Mutations in an antibody Fv against a STAS domain protein

The target was an NTP binding protein containing a STAS domain, from Pseudomonadota.

Target sequence: MIACDGERCRLGGAVTVDSVGGLLRELEPHLRGGVAELDFSAVEAADSAALALIFSAMRTARQEGRALRCTGMPASFTILADLYGVSDLLQA

Starting Fv, with heavy (HC) and light (LC) chains each numbered sequentially: VH: QVQLVQSGAEVKKPGASVKVSCKAFGYTFIDYFIHWVRQAPGQGLEWVGWINPDFDITYYAQKFQGRVTMTRDTSISTAYMELSRLRSDDTAVYYCARSHTSYHSGLDSWGQGTMVTVSS VL: DIQMTQSPSSVSASVGDRVTIACQASQYINLFLNWYQQRPGKAPQLLIYKASTLQSGVPSRFSGSGSGTDFTLTINSLQPEDFATYYCQQEFINLLTFGGGTKLEIK

Predicted complex (target, then binder):
């Protein structure tokens, strides 16, 4: 699920291979409409598709010229980022 | 002190080009868009475009598409706007201004402006 | 493009008055509306961003409100130094647009 308020969208529940496609479709208009922060503090479950979601969202924001912030990431995100050698991209 | 310092006034003939510079001081240059905004004498503000100096990505108002080029040199924290095929109605003060790329900050610091006069 | 319509185009008021300036967007812009003051011969200065957040150093007599399409700048207890032109500006999309301006004249 996604809850957006002002310049921030908060994601909750599962961010997994099964959910990422739907989450990205729901996020896109917000990323193009001024949202600059994704907050993951309410995420309950994640797999490697969470990284794919983040990089896809960053790509969309970059098309708008914005530097997307990702905050509140659970330890599983940072562990996965370390395993794939992309921790610098998350800045969390 | 955050400061944007622009190059001096220019007088040009129709058909020429002008390149205005905007040097940034007192902040991390690549964290902010540089916008260009112009104001014809007695008129309101008109947005020309922006550059993200980190990504080197630009976006121009439709009216200027094909005539404007925005560039930057991050080693000297300087942005440039070049406007080609000048017309008399391009006579205006051209401002640079910054906004944050990660936060909605508004145009929170402005250069002093550069008068560009286009006369036959 | 998103058109920004300001009203009134000019207003005359006395020191101490409350002045309200309106800005309407042609489509939904969330809270991504900024207000600027431009004194004659000077660059614009940011007053308010994100509809209602006061920029550092701006006197508290300035306030902003609104969301969606309808926004308001209010100056409480007008001071002589508030003689200026005021502009709204949207940043909802990456094509920025300004309102036409409101000239405030002090009697």
């Amino acid at each position: 699920m996604i809850a957006c308020d002002g310049e921030r969208c908060r994601l909750g529940g599962a961010v997994t291979v099964d959910s990422v496609g739907g989450l990205l479709r729901e996020l896109e208009p917000h990323l193009r409409g001024g949202v600059a922060e994704l907050d993951f503090s309410a995420v309950e479950a994640a797999d490697s598709a969470a990284l794919a979601l983040i990089f896809s969202a960053m790509r969309t924001a970059r098309q708008e010229g914005r530097a997307l912030r990702c905050t509140g990431m659970p330890a599983s995100f940072t562990i996965l980022a370390d395993l794939y050698g992309v921790s610098d991209l998350l800045q969390a | 002190q955050v400061q944007l310092v622009q190059s001096g006034a220019e007088v040009k003939k129709p058909g020429a080009s002008v390149k205005v510079s905007c040097k940034a001081f007192g902040y991390t240059f690549i964290d902010y868009f540089i916008h260009w905004v112009r104001q014809a004498p007695g008129q309101g503000l008109e947005w020309v475009g922006w550059i993200n100096p980190d990504f080197d990505i630009t976006y121009y108002a439709q009216k200027f598409q094909g005539r404007v080029t925005m560039t930057r040199d991050t080693s000297i924290s300087t942005a440039y706007m070049e406007l080609s095929r000048l017309r008399s109605d391009d006579t205006a003060v051209y401002y640079c201004a910054r906004s944050h790329t990660s936060y909605h900050s508004g145009l929170d610091s402005w250069g002093q402006g550069t008068m560009v006069t286009v006369s036959s | 493009d998103i058109q920004m319509t300001q009203s009134p185009s000019s207003v005359s008021a006395s020191v101490g008055d409350r002045v309200t300036i309106a800005c309407q967007a042609s489509q939904y812009i969330n809270l991504f509306l900024n207000w600027y003051q431009q004194r004659p011969g000077k660059a614009p200065q940011l007053l308010i961003y994100k509809a209602s957040t006061l920029q550092s150093g701006v006197p508290s007599r300035f306030s902003g409100s609104g969301s969606g399409t309808d926004f308001t700048l209010t100056i409480n207890s007008l001071q002589p130094e508030d003689f200026a032109t005021y502009y709204c500006q949207q940043e909802f999309i990456n094509l920025l647009t300004f309102g036409g301006g409101t000239k405030l004249e002090i009697k």

Every structure and outcome here came from a computed prediction, and none was measured in a lab.

The first candidate had arginine in place of HC Tyr103. Under this mutation, the predicted interface became far weaker than that of the parent, meaning the best design so far. The tyrosine had rested against target Arg69, and the variant could not be placed reliably on the target. An aromatic ring suits arginine's flat, charged end, whereas another arginine probably brought repulsion.

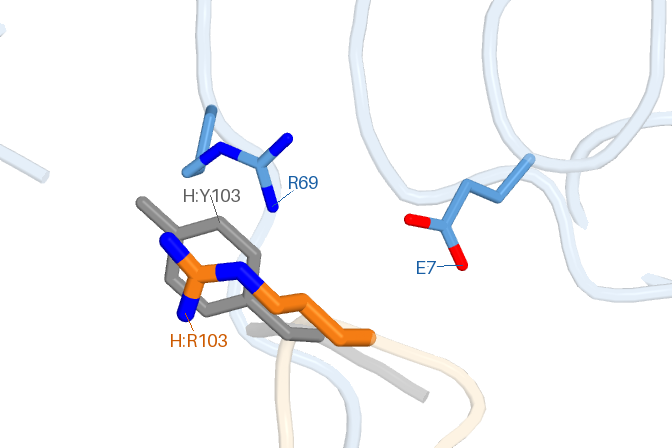
Arginine in place of HC Tyr103, with the old side chain gray, the new one orange, and target Glu7 and Arg69 blue. Throughout, dashed lines are the polar contacts of just the one model drawn; a bond that most other predictions lack is treated as absent in the text.

The next candidate put glutamine in place of HC Thr101. Versus the parent, it was predicted to bind about equally well. The main-chain hydrogen bond to target Ala67 survived, the glutamine added packing there, and HC Phe55 met target Gly65. However, backbone hydrogen bonds from HC His104 to target Glu7 and from LC Glu91 to target Arg66 disappeared, perhaps cancelling the gains. The parent kept threonine.

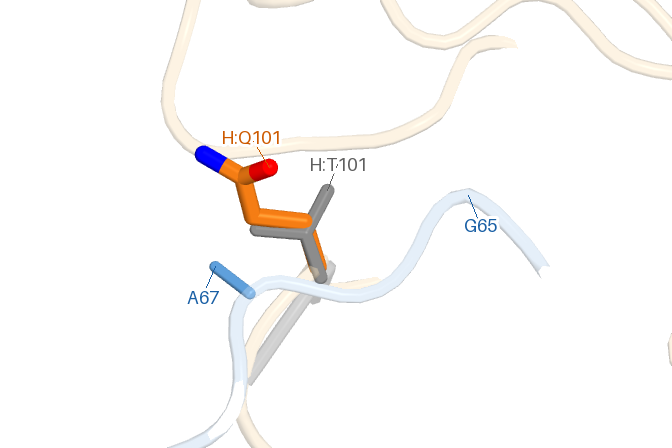
Glutamine in place of HC Thr101, with target Gly65 and Ala67.

When leucine stood in place of LC Phe32, the modelled hold on the target loosened greatly. The ring had lain against target Glu7 and Gly34, and without it no dependable binding arrangement emerged. Glycine leaves its backbone exposed, and a flat ring probably covered that surface better than a branched side chain could.

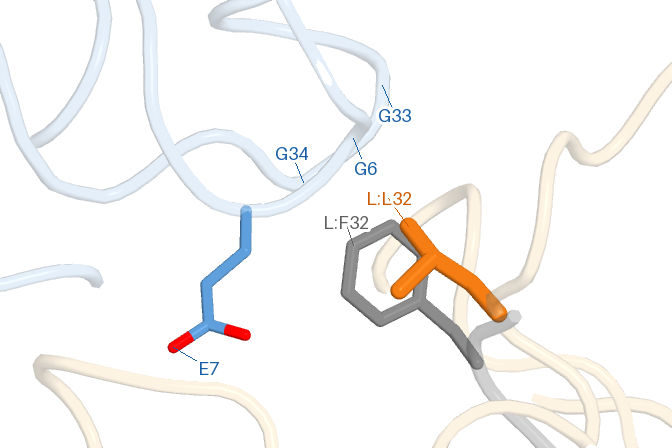
Leucine in place of LC Phe32, with target Gly6, Glu7, Gly33 and Gly34.

With lysine in place of HC Ser102 and aspartate in place of LC Glu91, the Fv was expected to bind far worse. The serine had hydrogen-bonded to target Ala67 and Arg69 and packed against the latter, while the glutamate's backbone had bonded to target Arg66. The variant's placement was uncertain. Lysine may have repelled target Arg69, but neither mutation was tried alone, so the blame could not be assigned.

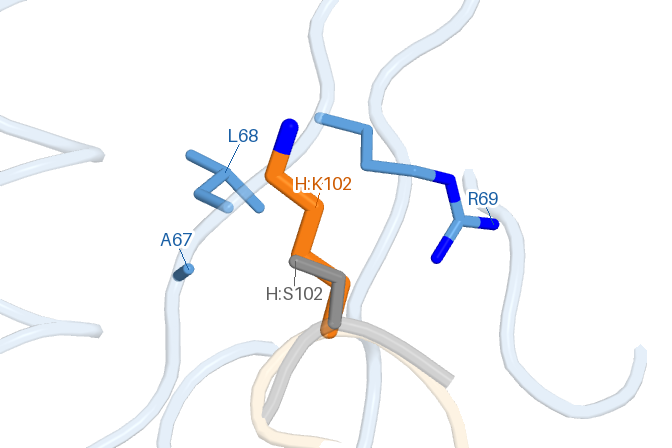
Lysine in place of HC Ser102, overlaid on the parent's pose, with target Ala67, Leu68 and Arg69.

Another candidate carried arginine in place of LC Asn94. Under this mutation, the computed interface became stronger. The asparagine had only grazed target Glu64, whereas arginine lay against it and hydrogen-bonded to the backbone of target Gln63. Greater reach and a positive charge probably suited this acidic end of a helix. This candidate became the parent.

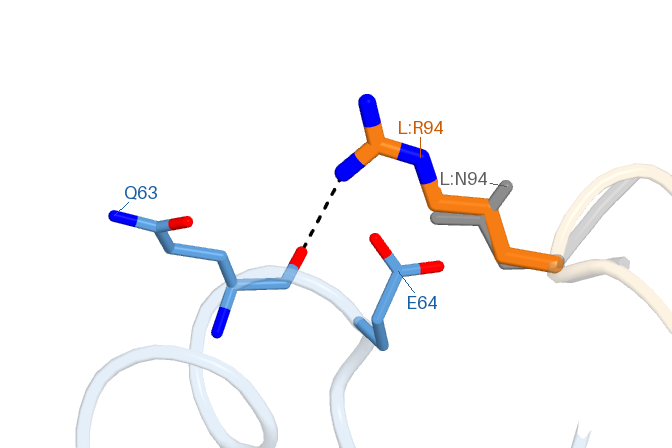
Arginine in place of LC Asn94, with target Gln63 and Glu64.

Isoleucine in place of HC Phe33 came together with tyrosine in place of LC Phe92. Versus the parent, this was the stronger predicted binder. Both residues kept their predecessors' contacts: isoleucine touched target Gly65, and tyrosine covered target Gly33 while its backbone bonded to that of target Gly34. LC Arg94 also came near target Arg32, a normally unfavorable pairing. The contacts did not explain the gain, and neither mutation could be credited alone. Both were carried forward.

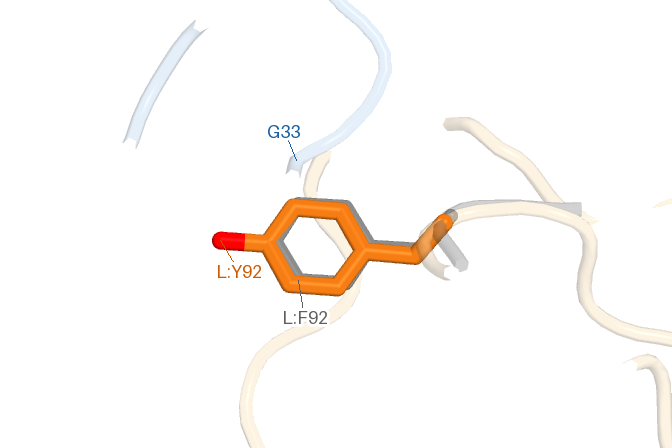
Tyrosine in place of LC Phe92, with target Gly33.

When leucine stood in place of HC Ile33, the predicted hold stayed about the same. Leucine still touched target Gly65, although HC Asn52 lost its hydrogen bond to that glycine's backbone. The position seemed to accept either shape of nonpolar side chain, and the parent kept isoleucine.

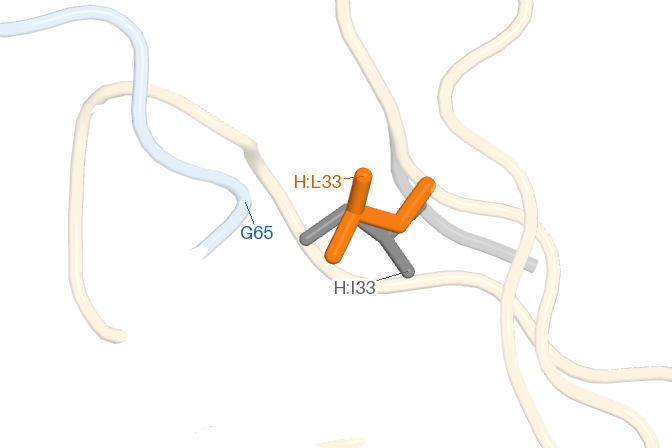
Leucine in place of HC Ile33, with target Gly65.

With histidine in place of HC Ile33, the Fv was expected to bind worse. Packing against target Gly65 gave way to a hydrogen bond with its backbone, and HC Tyr59 gained a bond to the backbone of target Gln63. Polar groups must shed water to form such bonds, so these may have been worth less than the nonpolar contact that phenylalanine, isoleucine and leucine had each supplied.

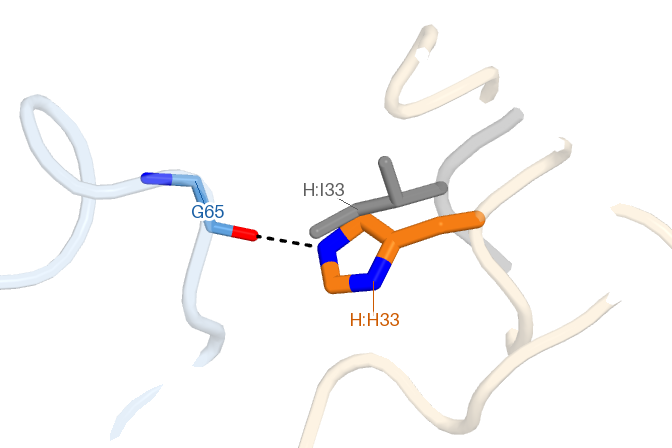
Histidine in place of HC Ile33, with target Gly65.

The next candidate had aspartate in place of LC Asn30. Under this mutation, the predicted interface became much weaker. Asparagine had hydrogen-bonded to the backbone of target Gly6, and the variant found no trustworthy fit. Aspartate is similar in shape, but its side chain cannot donate a hydrogen bond, and its charge may also have been unwelcome near target Glu7.

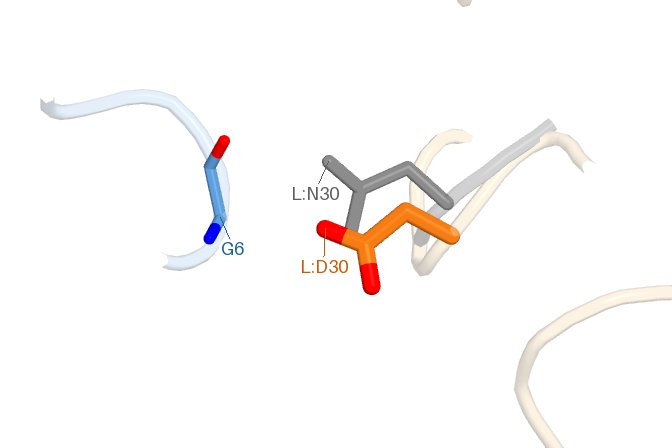
Aspartate in place of LC Asn30, overlaid on the parent's pose, with target Gly6.

Versus the parent, a candidate with asparagine in place of HC His104 was the weaker predicted binder. Both residues hydrogen-bonded to the backbone of target Gly34. Asparagine added bonds to target Glu7 and Arg66 but gave up the ring's packing against target Glu7 and Gly34. In this parent, the added polar contacts apparently did not repay the lost surface contact.

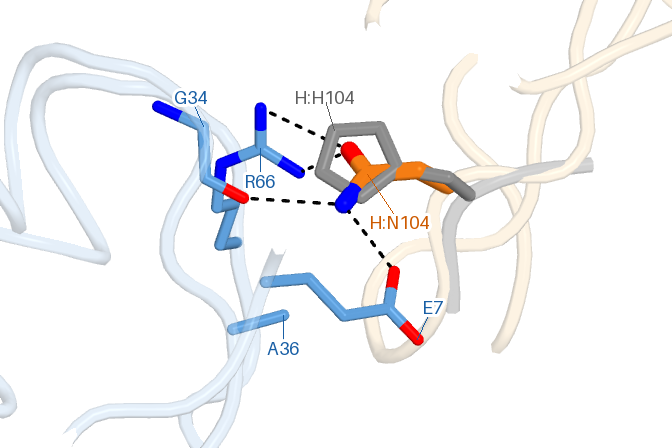
Asparagine in place of HC His104, with target Glu7, Gly34, Ala36 and Arg66.

Once threonine was present in place of HC Trp50, the modelled grip loosened sharply. Tryptophan had spread across target Glu64 and Gly65, and the variant had no well-defined position on the target. Threonine was probably too small to fill the space left by the broad indole ring.

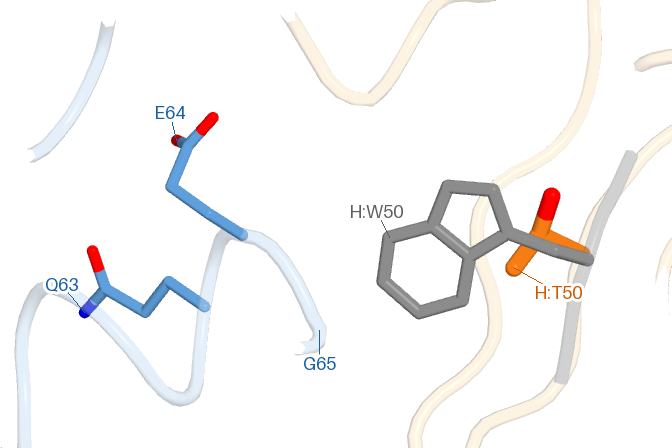
Threonine in place of HC Trp50, overlaid on the parent's pose, with target Gln63, Glu64 and Gly65.

With aspartate in place of LC Phe32, the Fv was expected to bind far worse. No reliable complex emerged. The mutation removed the ring that had covered target Glu7 and Gly34, as leucine had done, and probably added repulsion from the glutamate as well.

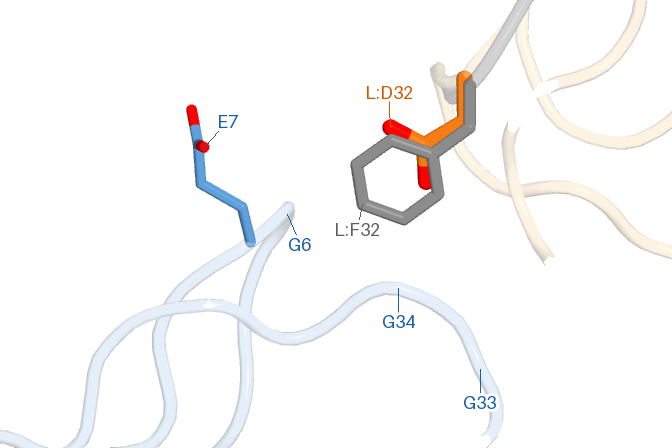
Aspartate in place of LC Phe32, overlaid on the parent's pose, with target Gly6, Glu7, Gly33 and Gly34.

Another candidate put tyrosine in place of LC Phe32. Under this mutation, the computed interface became far weaker. Tyrosine retained a ring like the one that had met target Glu7 and Gly34, yet its contacts could not be established. The site may have lacked room or a partner for the hydroxyl. Together with leucine and aspartate, this suggested a close fit to phenylalanine itself.

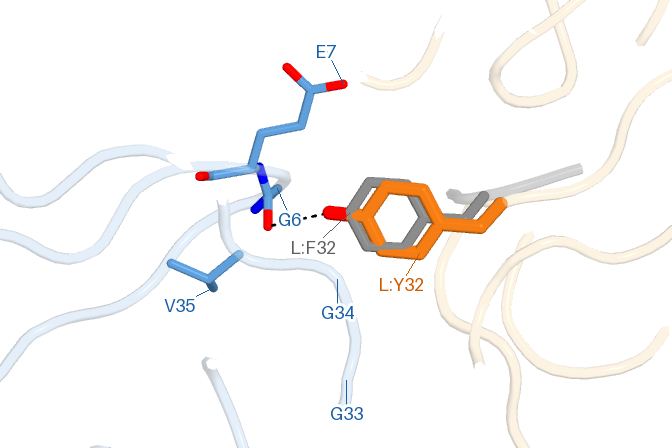
Tyrosine in place of LC Phe32, with target Gly6, Glu7, Gly33, Gly34 and Val35.

Versus the parent, the candidate with aspartate in place of LC Tyr92 was predicted to be a much weaker binder. The packing against target Gly33 and the main-chain bond to target Gly34 vanished, and the aspartate sat near the like charge of target Glu64. LC Arg94 also lost its bond to the backbone of target Gln63, suggesting that the disruption spread along the LC loop.

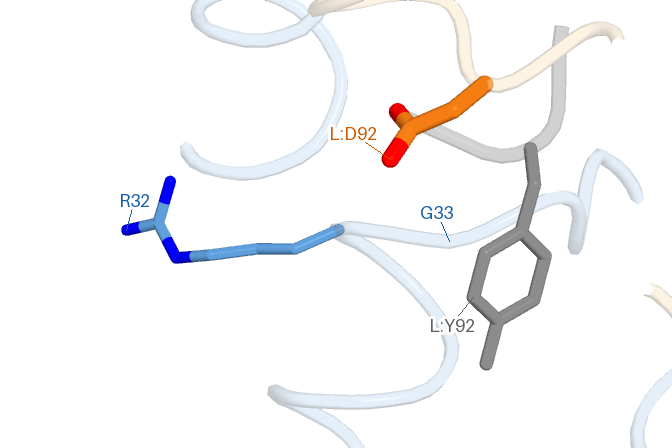
Aspartate in place of LC Tyr92, with target Arg32 and Gly33.

When glutamate stood in place of HC Thr101 and glutamine in place of HC Ser102, the predicted hold was about unchanged. Both new residues packed against target Ala67, as did HC Phe55. The loop's main-chain bonds to target Ala67 and Arg69 persisted, along with packing against that arginine, but the serine's side-chain bond to target Ala67 was gone. Gains and losses may have balanced, and neither mutation was kept.

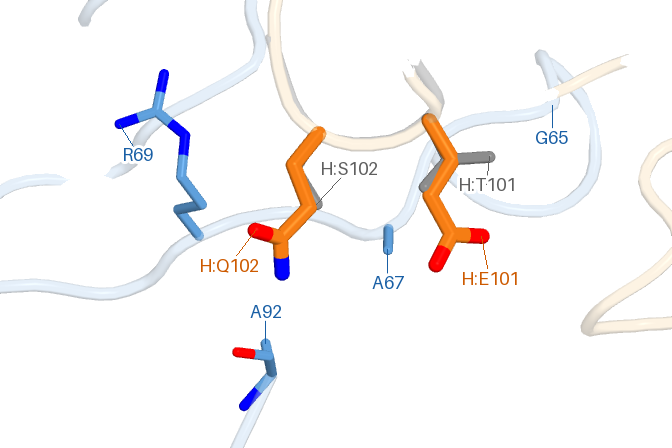
Glutamate in place of HC Thr101 and glutamine in place of HC Ser102, with target Gly65, Ala67, Arg69 and Ala92.

With glutamine in place of HC Thr101 and asparagine in place of HC His104, the Fv was expected to bind about as well as the parent. The glutamine and HC Phe55 both gained contact with target Ala67, while asparagine again traded ring packing for hydrogen bonds to target Glu7 and Arg66. Since asparagine alone had fared worse, glutamine may have offset its cost. The parent stayed as it was.

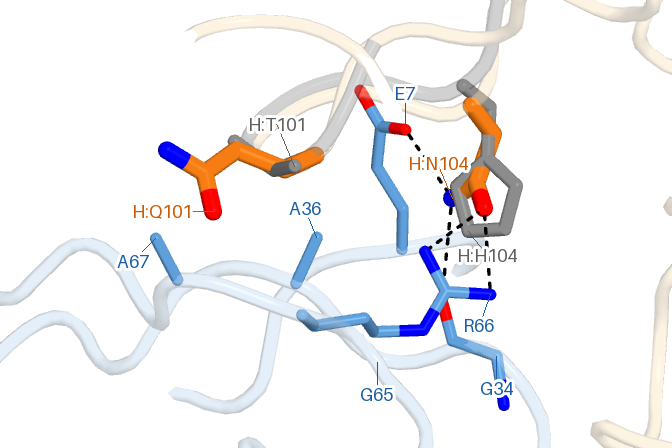
Glutamine in place of HC Thr101 and asparagine in place of HC His104, with target Glu7, Gly34, Ala36, Gly65, Arg66 and Ala67.

The next candidate had only glutamine in place of HC Thr101. Under this mutation, the predicted interface became stronger. Glutamine kept the main-chain bond to target Ala67 and packed against that residue, joined by HC Phe55. The same mutation had made little difference in the starting design, where it cost hydrogen bonds elsewhere. Here nothing was lost, which may explain the different outcome, and the mutation was kept.

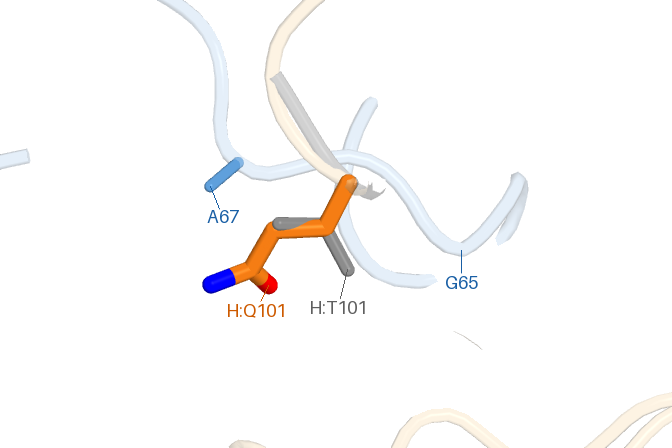
Glutamine in place of HC Thr101, with target Gly65 and Ala67.

That candidate was the best overall and was predicted to bind far better than the start, from which it differed by HC Ile33, HC Gln101, LC Tyr92 and LC Arg94. Its interface was modelled with confidence and included a salt bridge between LC Arg94 and target Glu64.

Final sequence: VH: QVQLVQSGAEVKKPGASVKVSCKAFGYTFIDYIIHWVRQAPGQGLEWVGWINPDFDITYYAQKFQGRVTMTRDTSISTAYMELSRLRSDDTAVYYCARSHQSYHSGLDSWGQGTMVTVSS VL: DIQMTQSPSSVSASVGDRVTIACQASQYINLFLNWYQQRPGKAPQLLIYKASTLQSGVPSRFSGSGSGTDFTLTINSLQPEDFATYYCQQEYIRLLTFGGGTKLEIK

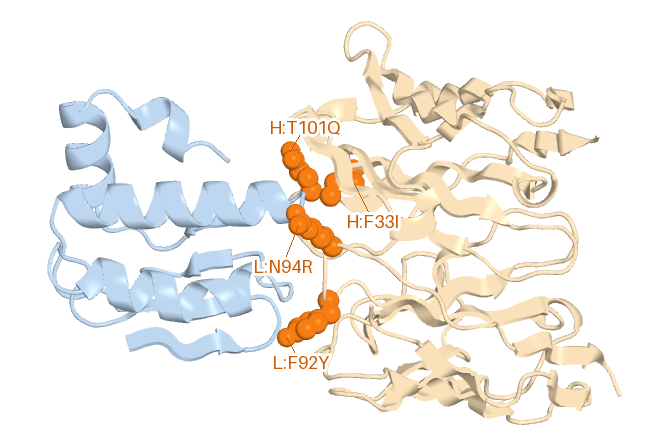
The whole final complex, with the target pale blue, the binder pale orange, and side chains that differ from the start as orange spheres.

Against this target, the predictions favored rings and nonpolar side chains laid over the exposed loop glycines. These were phenylalanine specifically at LC 32 and histidine at HC 104 over target Glu7 and Gly34, an aromatic residue at LC 92 over target Gly33, and HC Trp50 with isoleucine or leucine at HC 33 over target Gly65. Target Arg69 was suited by HC Tyr103, while HC Phe55 and Ile57, which were never varied, lay against target Arg62.

Among polar residues, the predictions favored arginine at LC 94 beside target Gln63 and Glu64, asparagine at LC 30 for the backbone of target Gly6 and, in the later parent, glutamine at HC 101 against target Ala67. Backbone bonds from HC 101 and 102 held that loop to the target. LC Lys50 paired with target Glu7 and HC Asn52 bonded to target Gly65, though neither was mutated. The predictions disfavored aspartate at LC 30, 32 or 92, positive charge facing target Arg69, a small residue at HC 50, even an added hydroxyl at LC 32, and giving up close packing for extra hydrogen bonds.